Student: The target is putative ribosomal RNA large subunit methyltransferase H from Methanoregulaceae: MQVQIVGVGKVREAYLQEGIREYLARIRPYFRVEVIDVRDEKIPPESPHGGNAPILEKEGERLLSAARGSGVIVLLDVAGEPWSSSDLANRISAWLMDGHSTVSFLIGGPLGVSERVRREAQHTVSLSRMTFPHQMVRLIILEQIYRAARIHRGDPYHK

The starting minibinder is: SGDAELAAEFAAMSAERFEEFAAELKRLLGETKALDYIRRLLQHKYDTFSPEKQEEFRRILLS

Predicted structure:
């Protein structure tokens, strides 16, 4: 099974990029994992008639295009259904047993996501009610996937 | 440019919100990793924060 993390925008900080590479190396024995960054849109300071819908539609199209062919699409959203690390582990185990080839976790930009992204997602999930900088959300979901992989194998997770 | 964006978010963050941020990051990443990432961000931009903000970060991270 392949896992994709598809996020709007780029991770620019070197220490976050290093952290992502470290997680990808740690997860590799359990799953094939990749992080895909799609282009963000510039947010004009004032848009009295269009709101943010054109931005969200363009970003949403890029997210869904990158996730094309995934058997399961999971949208990460602070307002989504709360999942614990155990909930995520149980879901990943079920997806493996169901024979899904690809599972994609989607991370929206600062303005959120389009309605189409919400409709296309099989799950809309909250890992925390706290809003994190979008660049850090990649690290957070990778840690949760690593925990899920360890739980699935029955491996101890040391402090 | 990326470090400036994250540092600006921390500089604008209230003490209460930073405590919540730190607590949730510790829960999600584990204490060691969460503190390491927070420390690395602060080390890169620490001197750009006011003395009051520097003390606030130190107090919260040591709790």
């Amino acid at each position: 099974m392949q896992v994709q993390i598809v996020g709007v925008g780029k991770v620019r900080e070197a220490y976050l990029q290093e952290g992502i590479r470290e997680y990808l190396a740690r997860i590799r024995p359990y799953f094939r994992v990749e992080v895909i960054d799609v282009r963000d849109e510039k947010i004009p300071p004032e848009s009295p008639h269009g709101g943010n819908a054109p931005i969200l539609e363009k970003e949403g199209e890029r997210l869904l295009s990158a996730a094309r062919g995934s058997g399961v699409i999971v949208l990460l959203d602070v307002a989504g259904e709360p999942w614990s690390s155990s909930d995520l582990a149980n879901r990943i185990s079920a997806w493996l047993m169901d024979g899904h080839s690809t599972v994609s976790f989607l991370i929206g930009g600062p303005l959120g996501v389009s309605e189409r992204v919400r409709r296309e997602a099989q799950h809309t999930v909250s890992l925390s009610r706290m809003t994190f900088p979008h660049q850090m959300v990649r690290l957070i979901i990778l840690e949760q996937i690593y925990r899920a992989a360890r739980i699935h194998r029955g491996d101890p997770y040391h402090k | 440019s990326g470090d400036a964006e994250l540092a600006a978010e921390f500089a604008a963050m209230s003490a209460e919100r930073f405590e919540e941020f730190a607590a949730e990051l510790k829960r999600l990443l584990g204490e060691t990793k969460a503190l390491d990432y927070i420390r690395r961000l602060l080390q890169h931009k620490y001197d750009t924060f006011s003395p009051e903000k520097q003390e606030e970060f130190r107090r919260i991270l040591l709790s």

Tutor: All the structures and binding outcomes here are computer predictions, not measurements.

Student: What does the substitution E9A do to the binder?

Tutor: Predicted affinity is essentially unchanged. E9, in the first helix, rests against target P133, while alanine makes no lasting contact. That contact seems dispensable, and the starting design stays.

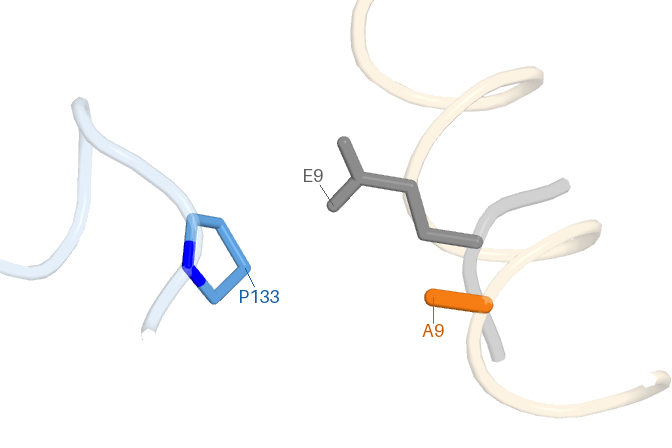
E9A beside target P133, with the old side chain gray, the new one orange and the target blue. Each close-up shows one of several predicted models, with close polar atoms joined by dashes; only those that persist from model to model count as bonds in the text.

Student: What about D3W/K33P?

Tutor: The pair is predicted to strengthen binding greatly. D3, in the opening loop, puts a negative charge near target E13. Tryptophan removes that charge, still hydrogen-bonds to E13, and reaches the target's nonpolar P133 and M136. In the third helix, proline keeps K33's contact with target Y23. It gives up the hydrogen bond to Y23 and a salt bridge to target E143, but also removes a positive charge near target R26. The backbone of binder A34 now bonds to Y23. Either substitution could be responsible, and both enter the best design so far.

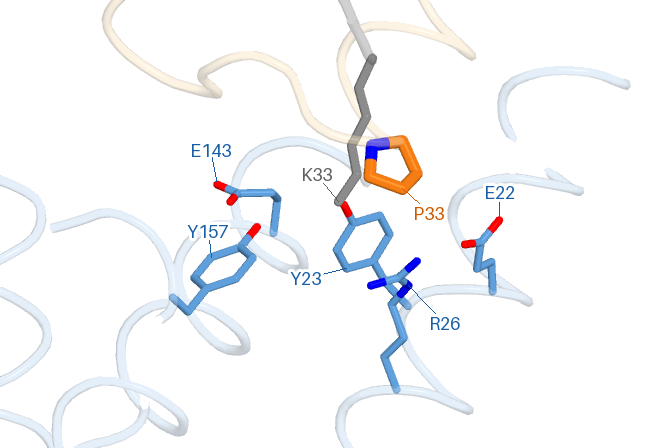
K33P with target Y23, R26 and E143.

Student: And adding L28R/T32D?

Tutor: Predicted affinity is far lower, so neither is kept. L28, in the second helix, lies against the target's hydrophobic F132 and I140, while loop residue T32 only grazes the target around E143. The variant has no reliable bound structure. Arginine may disturb the packing, or aspartate may be repelled by E143, but this step cannot separate them.

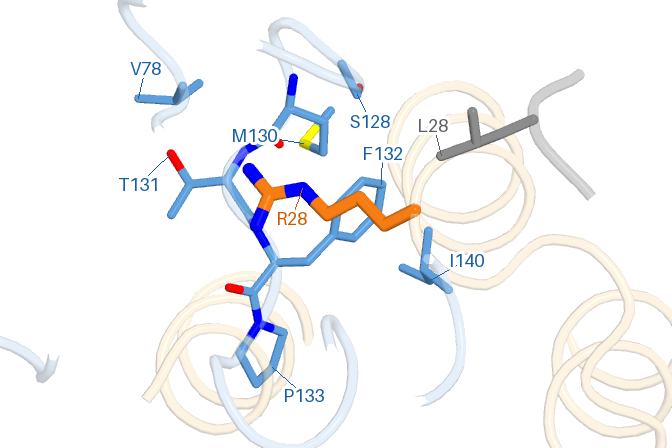
L28R overlaid on the earlier pose, near target M130, F132 and I140.

Student: How does P33G/Y37I/I38A fare?

Tutor: It is predicted to impair binding severely and is dropped. All three sit in the third helix. P33 meets target Y23, Y37 covers target E18 and G19 and hydrogen-bonds to E22, and I38 contacts target M136 and L139. The new contacts are uncertain, but smaller side chains plausibly leave gaps, and glycine may loosen the helix.

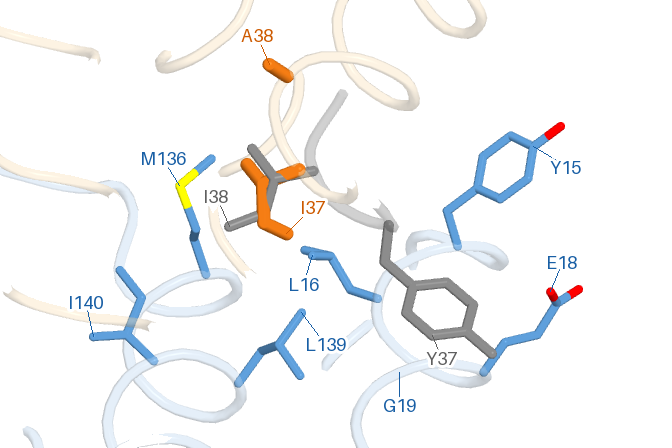
Y37I and I38A overlaid on the earlier pose, with target E18, G19, M136 and L139.

Student: What happens with W3D/E24A/P33K?

Tutor: Binding is predicted to weaken sharply, with no dependable placement of the binder, and the variant is set aside. This step undoes the earlier favorable pair and also removes the side chain of E24, which hydrogen-bonds from the second helix to target S128 and lies against M130. Alanine cannot make that bond, though its share of the loss is unknown.

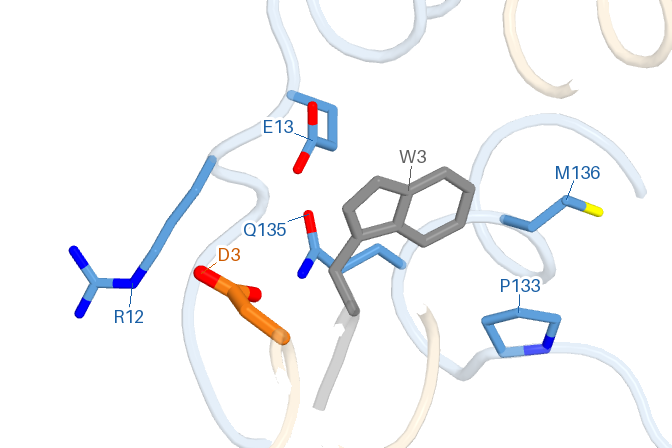
W3D overlaid on the earlier pose, near target E13, P133 and M136.

Student: And W3D/E9A/L28R?

Tutor: This combination is predicted to improve binding and becomes the best design so far. D3 loses tryptophan's packing and again brings a like charge near target E13, while position 9 has no stable contact before or after. R28 leaves leucine's partners, target F132 and I140, but keeps the backbone bond to target Q144. It adds hydrogen bonds to Q144 and to the backbones of target W83 and L127. Arginine's length and several donor groups suit such a site, making it the likeliest contributor. Its earlier poor showing may therefore reflect T32D or the other differences between those designs.

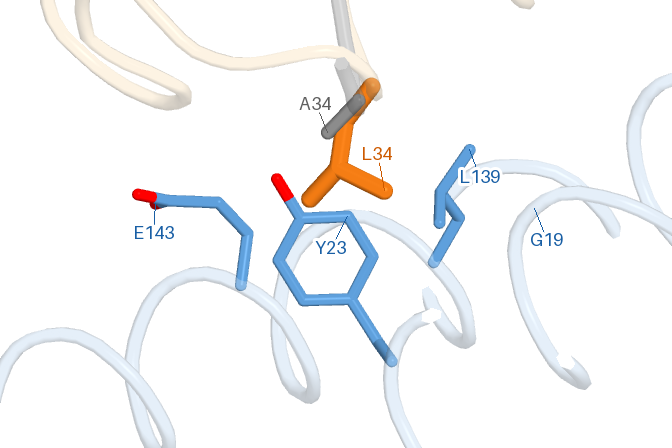
L28R among target W83, L127, I140 and Q144.

Student: What does R40I do alone?

Tutor: Predicted affinity is much lower, so R40 stays. From the third helix, it lies against target Y15. A long, positively charged side chain can suit an aromatic ring in a way that short, branched isoleucine may not. With no trustworthy structure for the variant, that contact hardly explains so large a loss.

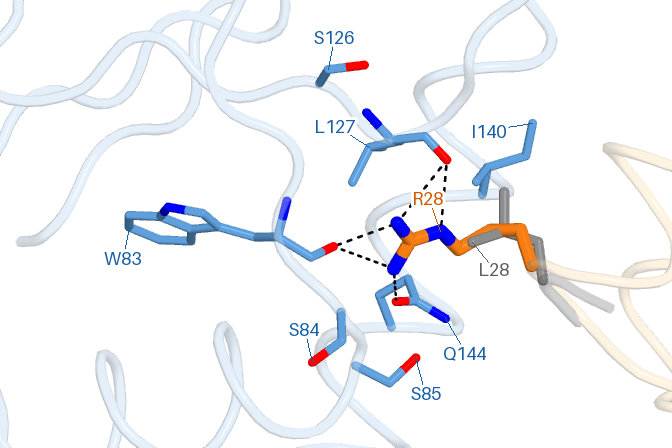
L28R



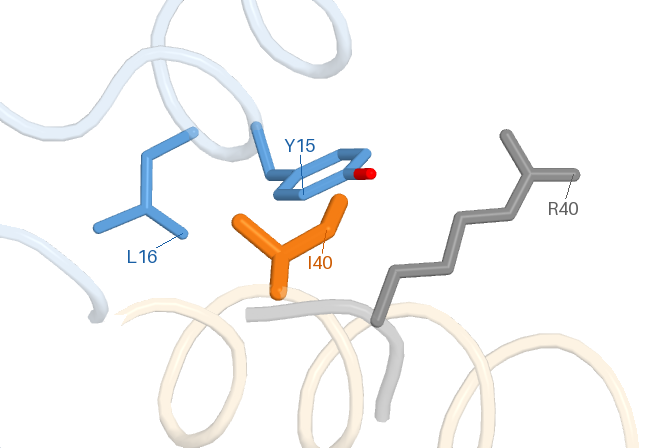
R40I overlaid on the earlier pose, beside target Y15 and L16.

Student: And R28Q?

Tutor: It is predicted to weaken binding, so R28 is retained. Glutamine preserves the backbone bond to target Q144 but loses the other hydrogen bonds to target W83, L127 and Q144, along with the packing there. This isolated substitution suggests that polarity alone is insufficient, and that arginine's reach and donor groups matter.

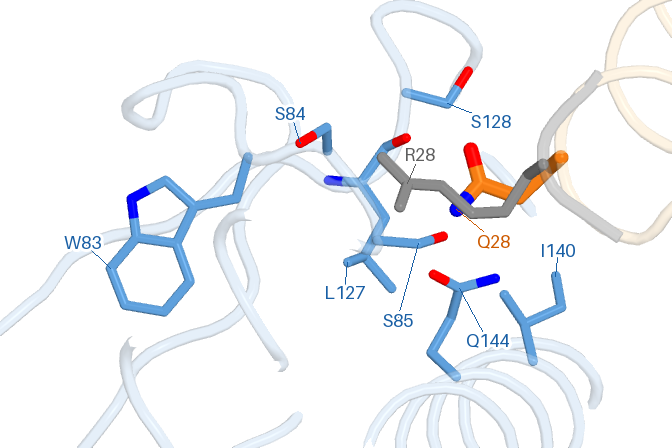
R28Q with target W83, L127 and Q144.

Student: What comes of E24L/Y37K/K45L?

Tutor: Predicted affinity falls steeply, and nothing carries forward. The old side chains each make a polar link: E24 to target S128, Y37 to target E22, and K45, in the third helix, a salt bridge to target E13. The leucines cannot replace theirs. Lysine at 37 might pair with an acid, but lacks a ring to cover target G19. No reliable complex emerges to show which matters most.

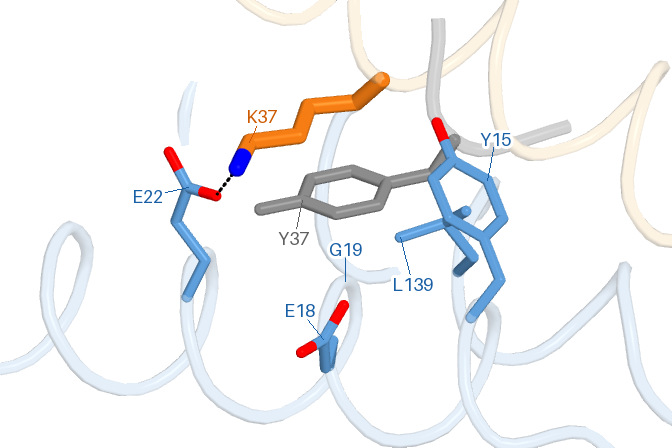
Y37K near target E18, G19 and E22.

Student: How about A34M/Y37W/I38M?

Tutor: These are predicted to impair binding greatly and are discarded. A34 nestles against target Y23, L139 and E143, with Y37 and I38 continuing the same binder face. The variant cannot be placed with confidence. Methionine at 34 and tryptophan at 37 may crowd a close fit, while methionine at 38 changes the shape offered to target M136 and L139.

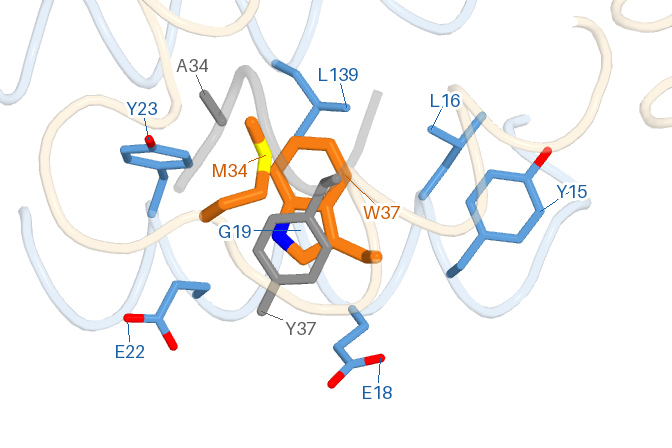
Y37W and A34M with target G19, E22, Y23 and L139.

Student: And D3A/E24R/R28I?

Tutor: Predicted affinity is far lower, without a credible bound structure, so the best design so far stands. Alanine removes the charge near target E13. However, R24 reverses the charge of the residue bonding to target S128, and isoleucine cannot supply R28's side-chain hydrogen bonds. Those changes plausibly outweigh any relief at position 3.

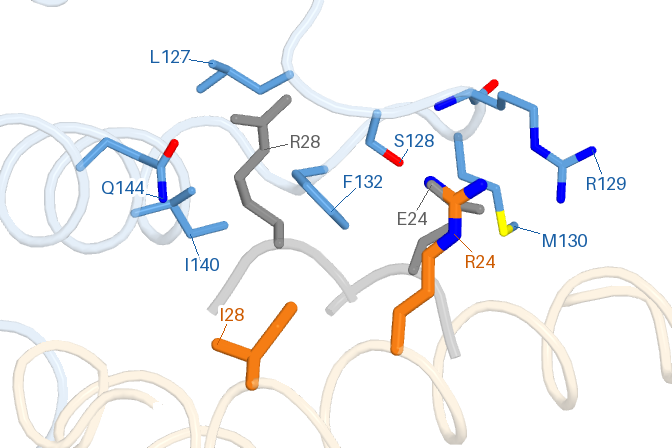
R28I and E24R overlaid on the earlier pose, near target L127, S128, M130 and Q144.

Student: What does D3K/L6H/L25V give?

Tutor: It is predicted to weaken binding substantially and is not kept. Lysine might be expected to attract target E13, yet it makes no lasting contact. L6, in the first helix, rests on target E13 and P133, whereas histidine only brushes E13. V25 keeps leucine's contact with target F132. Elsewhere, binder E20 gains a salt bridge to target R129, and binder F10 loses touch with target M136. Reduced packing by the first helix is a plausible cause.

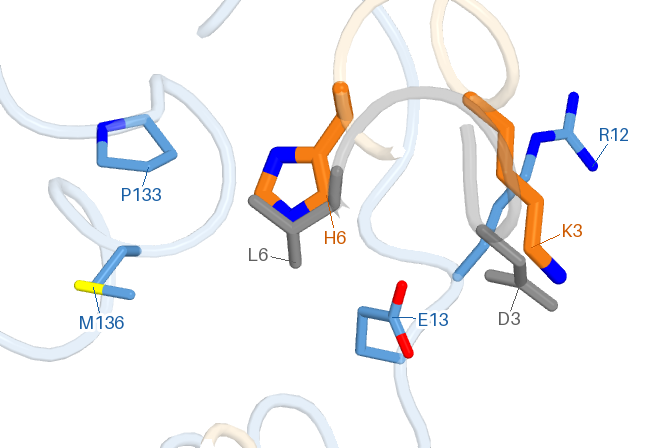
L6H and D3K with target R12, E13, P133 and M136.

Student: What about R28L/L29F/Y37R?

Tutor: Predicted affinity is much lower, and all three are rejected. Leucine forfeits R28's side-chain bonds, and arginine removes Y37's ring. L29, in the second helix, fits against target I140 and E143, where phenylalanine may be too bulky. These are inferences, since the variant's position is unresolved.

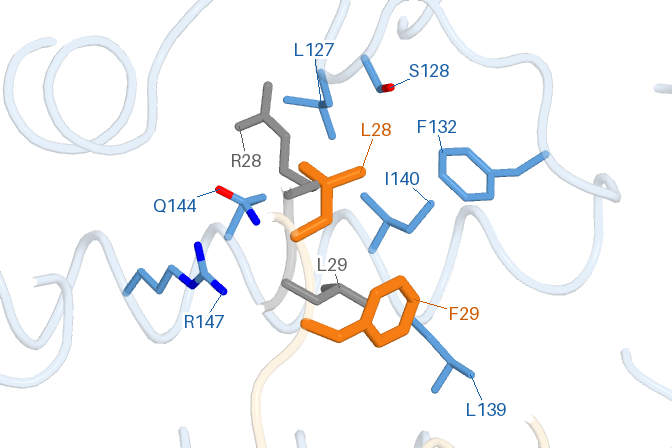
R28L and L29F near target L127, I140, Q144 and R147.

Student: And L6A/E24P/L42Y?

Tutor: This step is predicted to impair binding severely, leaves no convincing complex, and is dropped. Alanine shortens the side chain meeting target P133. Proline cannot make E24's bond to target S128 and may kink the second helix. L42 only skims target M136, so tyrosine's effect there is hard to judge.

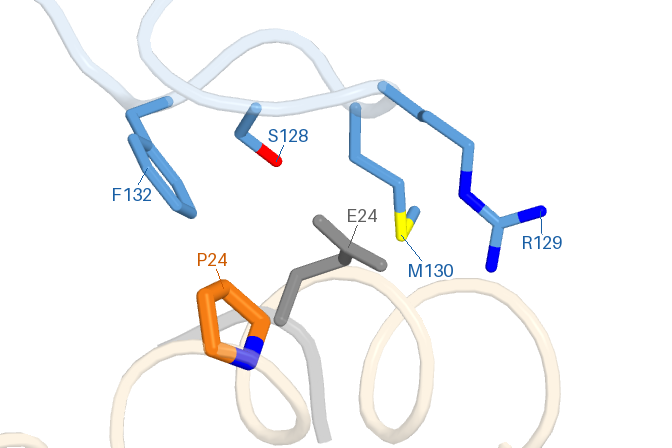
E24P overlaid on the earlier pose, with target S128, M130 and F132.

Student: What does E56I do?

Tutor: Predicted affinity is higher, and the substitution is kept. Position 56, in the fourth helix, has no persistent target contact as either residue. Binder D3 gains packing against target R12 and E13 and a hydrogen bond to Q135. The effect may be indirect, as contacts at 56 do not explain it.

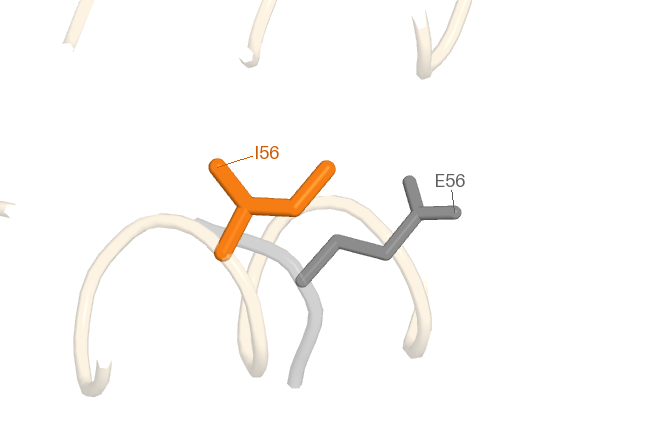
E56I with the old binder overlaid on the new pose and no target residue close enough to draw.

Student: Which design is best overall?

Tutor: The one carrying E9A/L28R/K33P/E56I, with a confidently modelled interface and far higher predicted affinity than the start: SGDAELAAAFAAMSAERFEEFAAELKRRLGETPALDYIRRLLQHKYDTFSPEKQEIFRRILLS

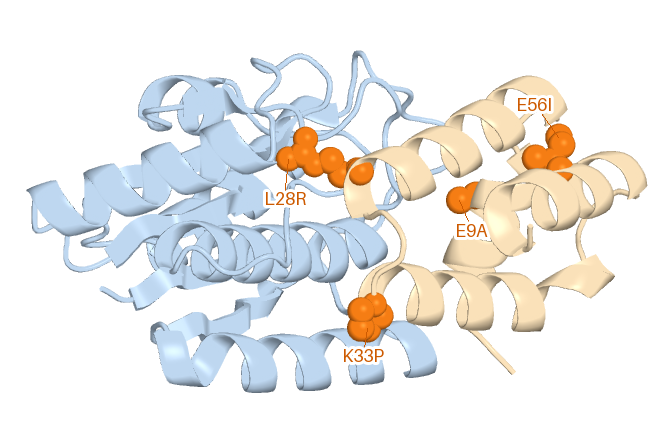
The final complex, with the target pale blue, the binder pale orange and side chains that differ from the start as orange spheres.

Student: So what does this target want from a binder?

Tutor: The predictions favor arginine at binder position 28, reaching target W83, L127 and Q144, and arginine at 40 against target Y15. Single substitutions support both, as well as isoleucine at 56, away from the interface.

The other preferences rest on contacts and combined substitutions. Hydrophobic binder residues L6, F10, F21, L25, L29 and I38 cover the target patch of F132, P133, M136, L139 and I140. Compact P33 and A34 sit against target Y23, Y37 lays its ring over target G19 while bonding to E22, and L41 meets target L16. Binder E24 and K45 add polar links to target S128 and E13.

The predictions disfavor combinations that enlarge or hollow out the third helix's contact face, strip those polar links, replace L6 with a small or polar residue, or put proline inside the second helix.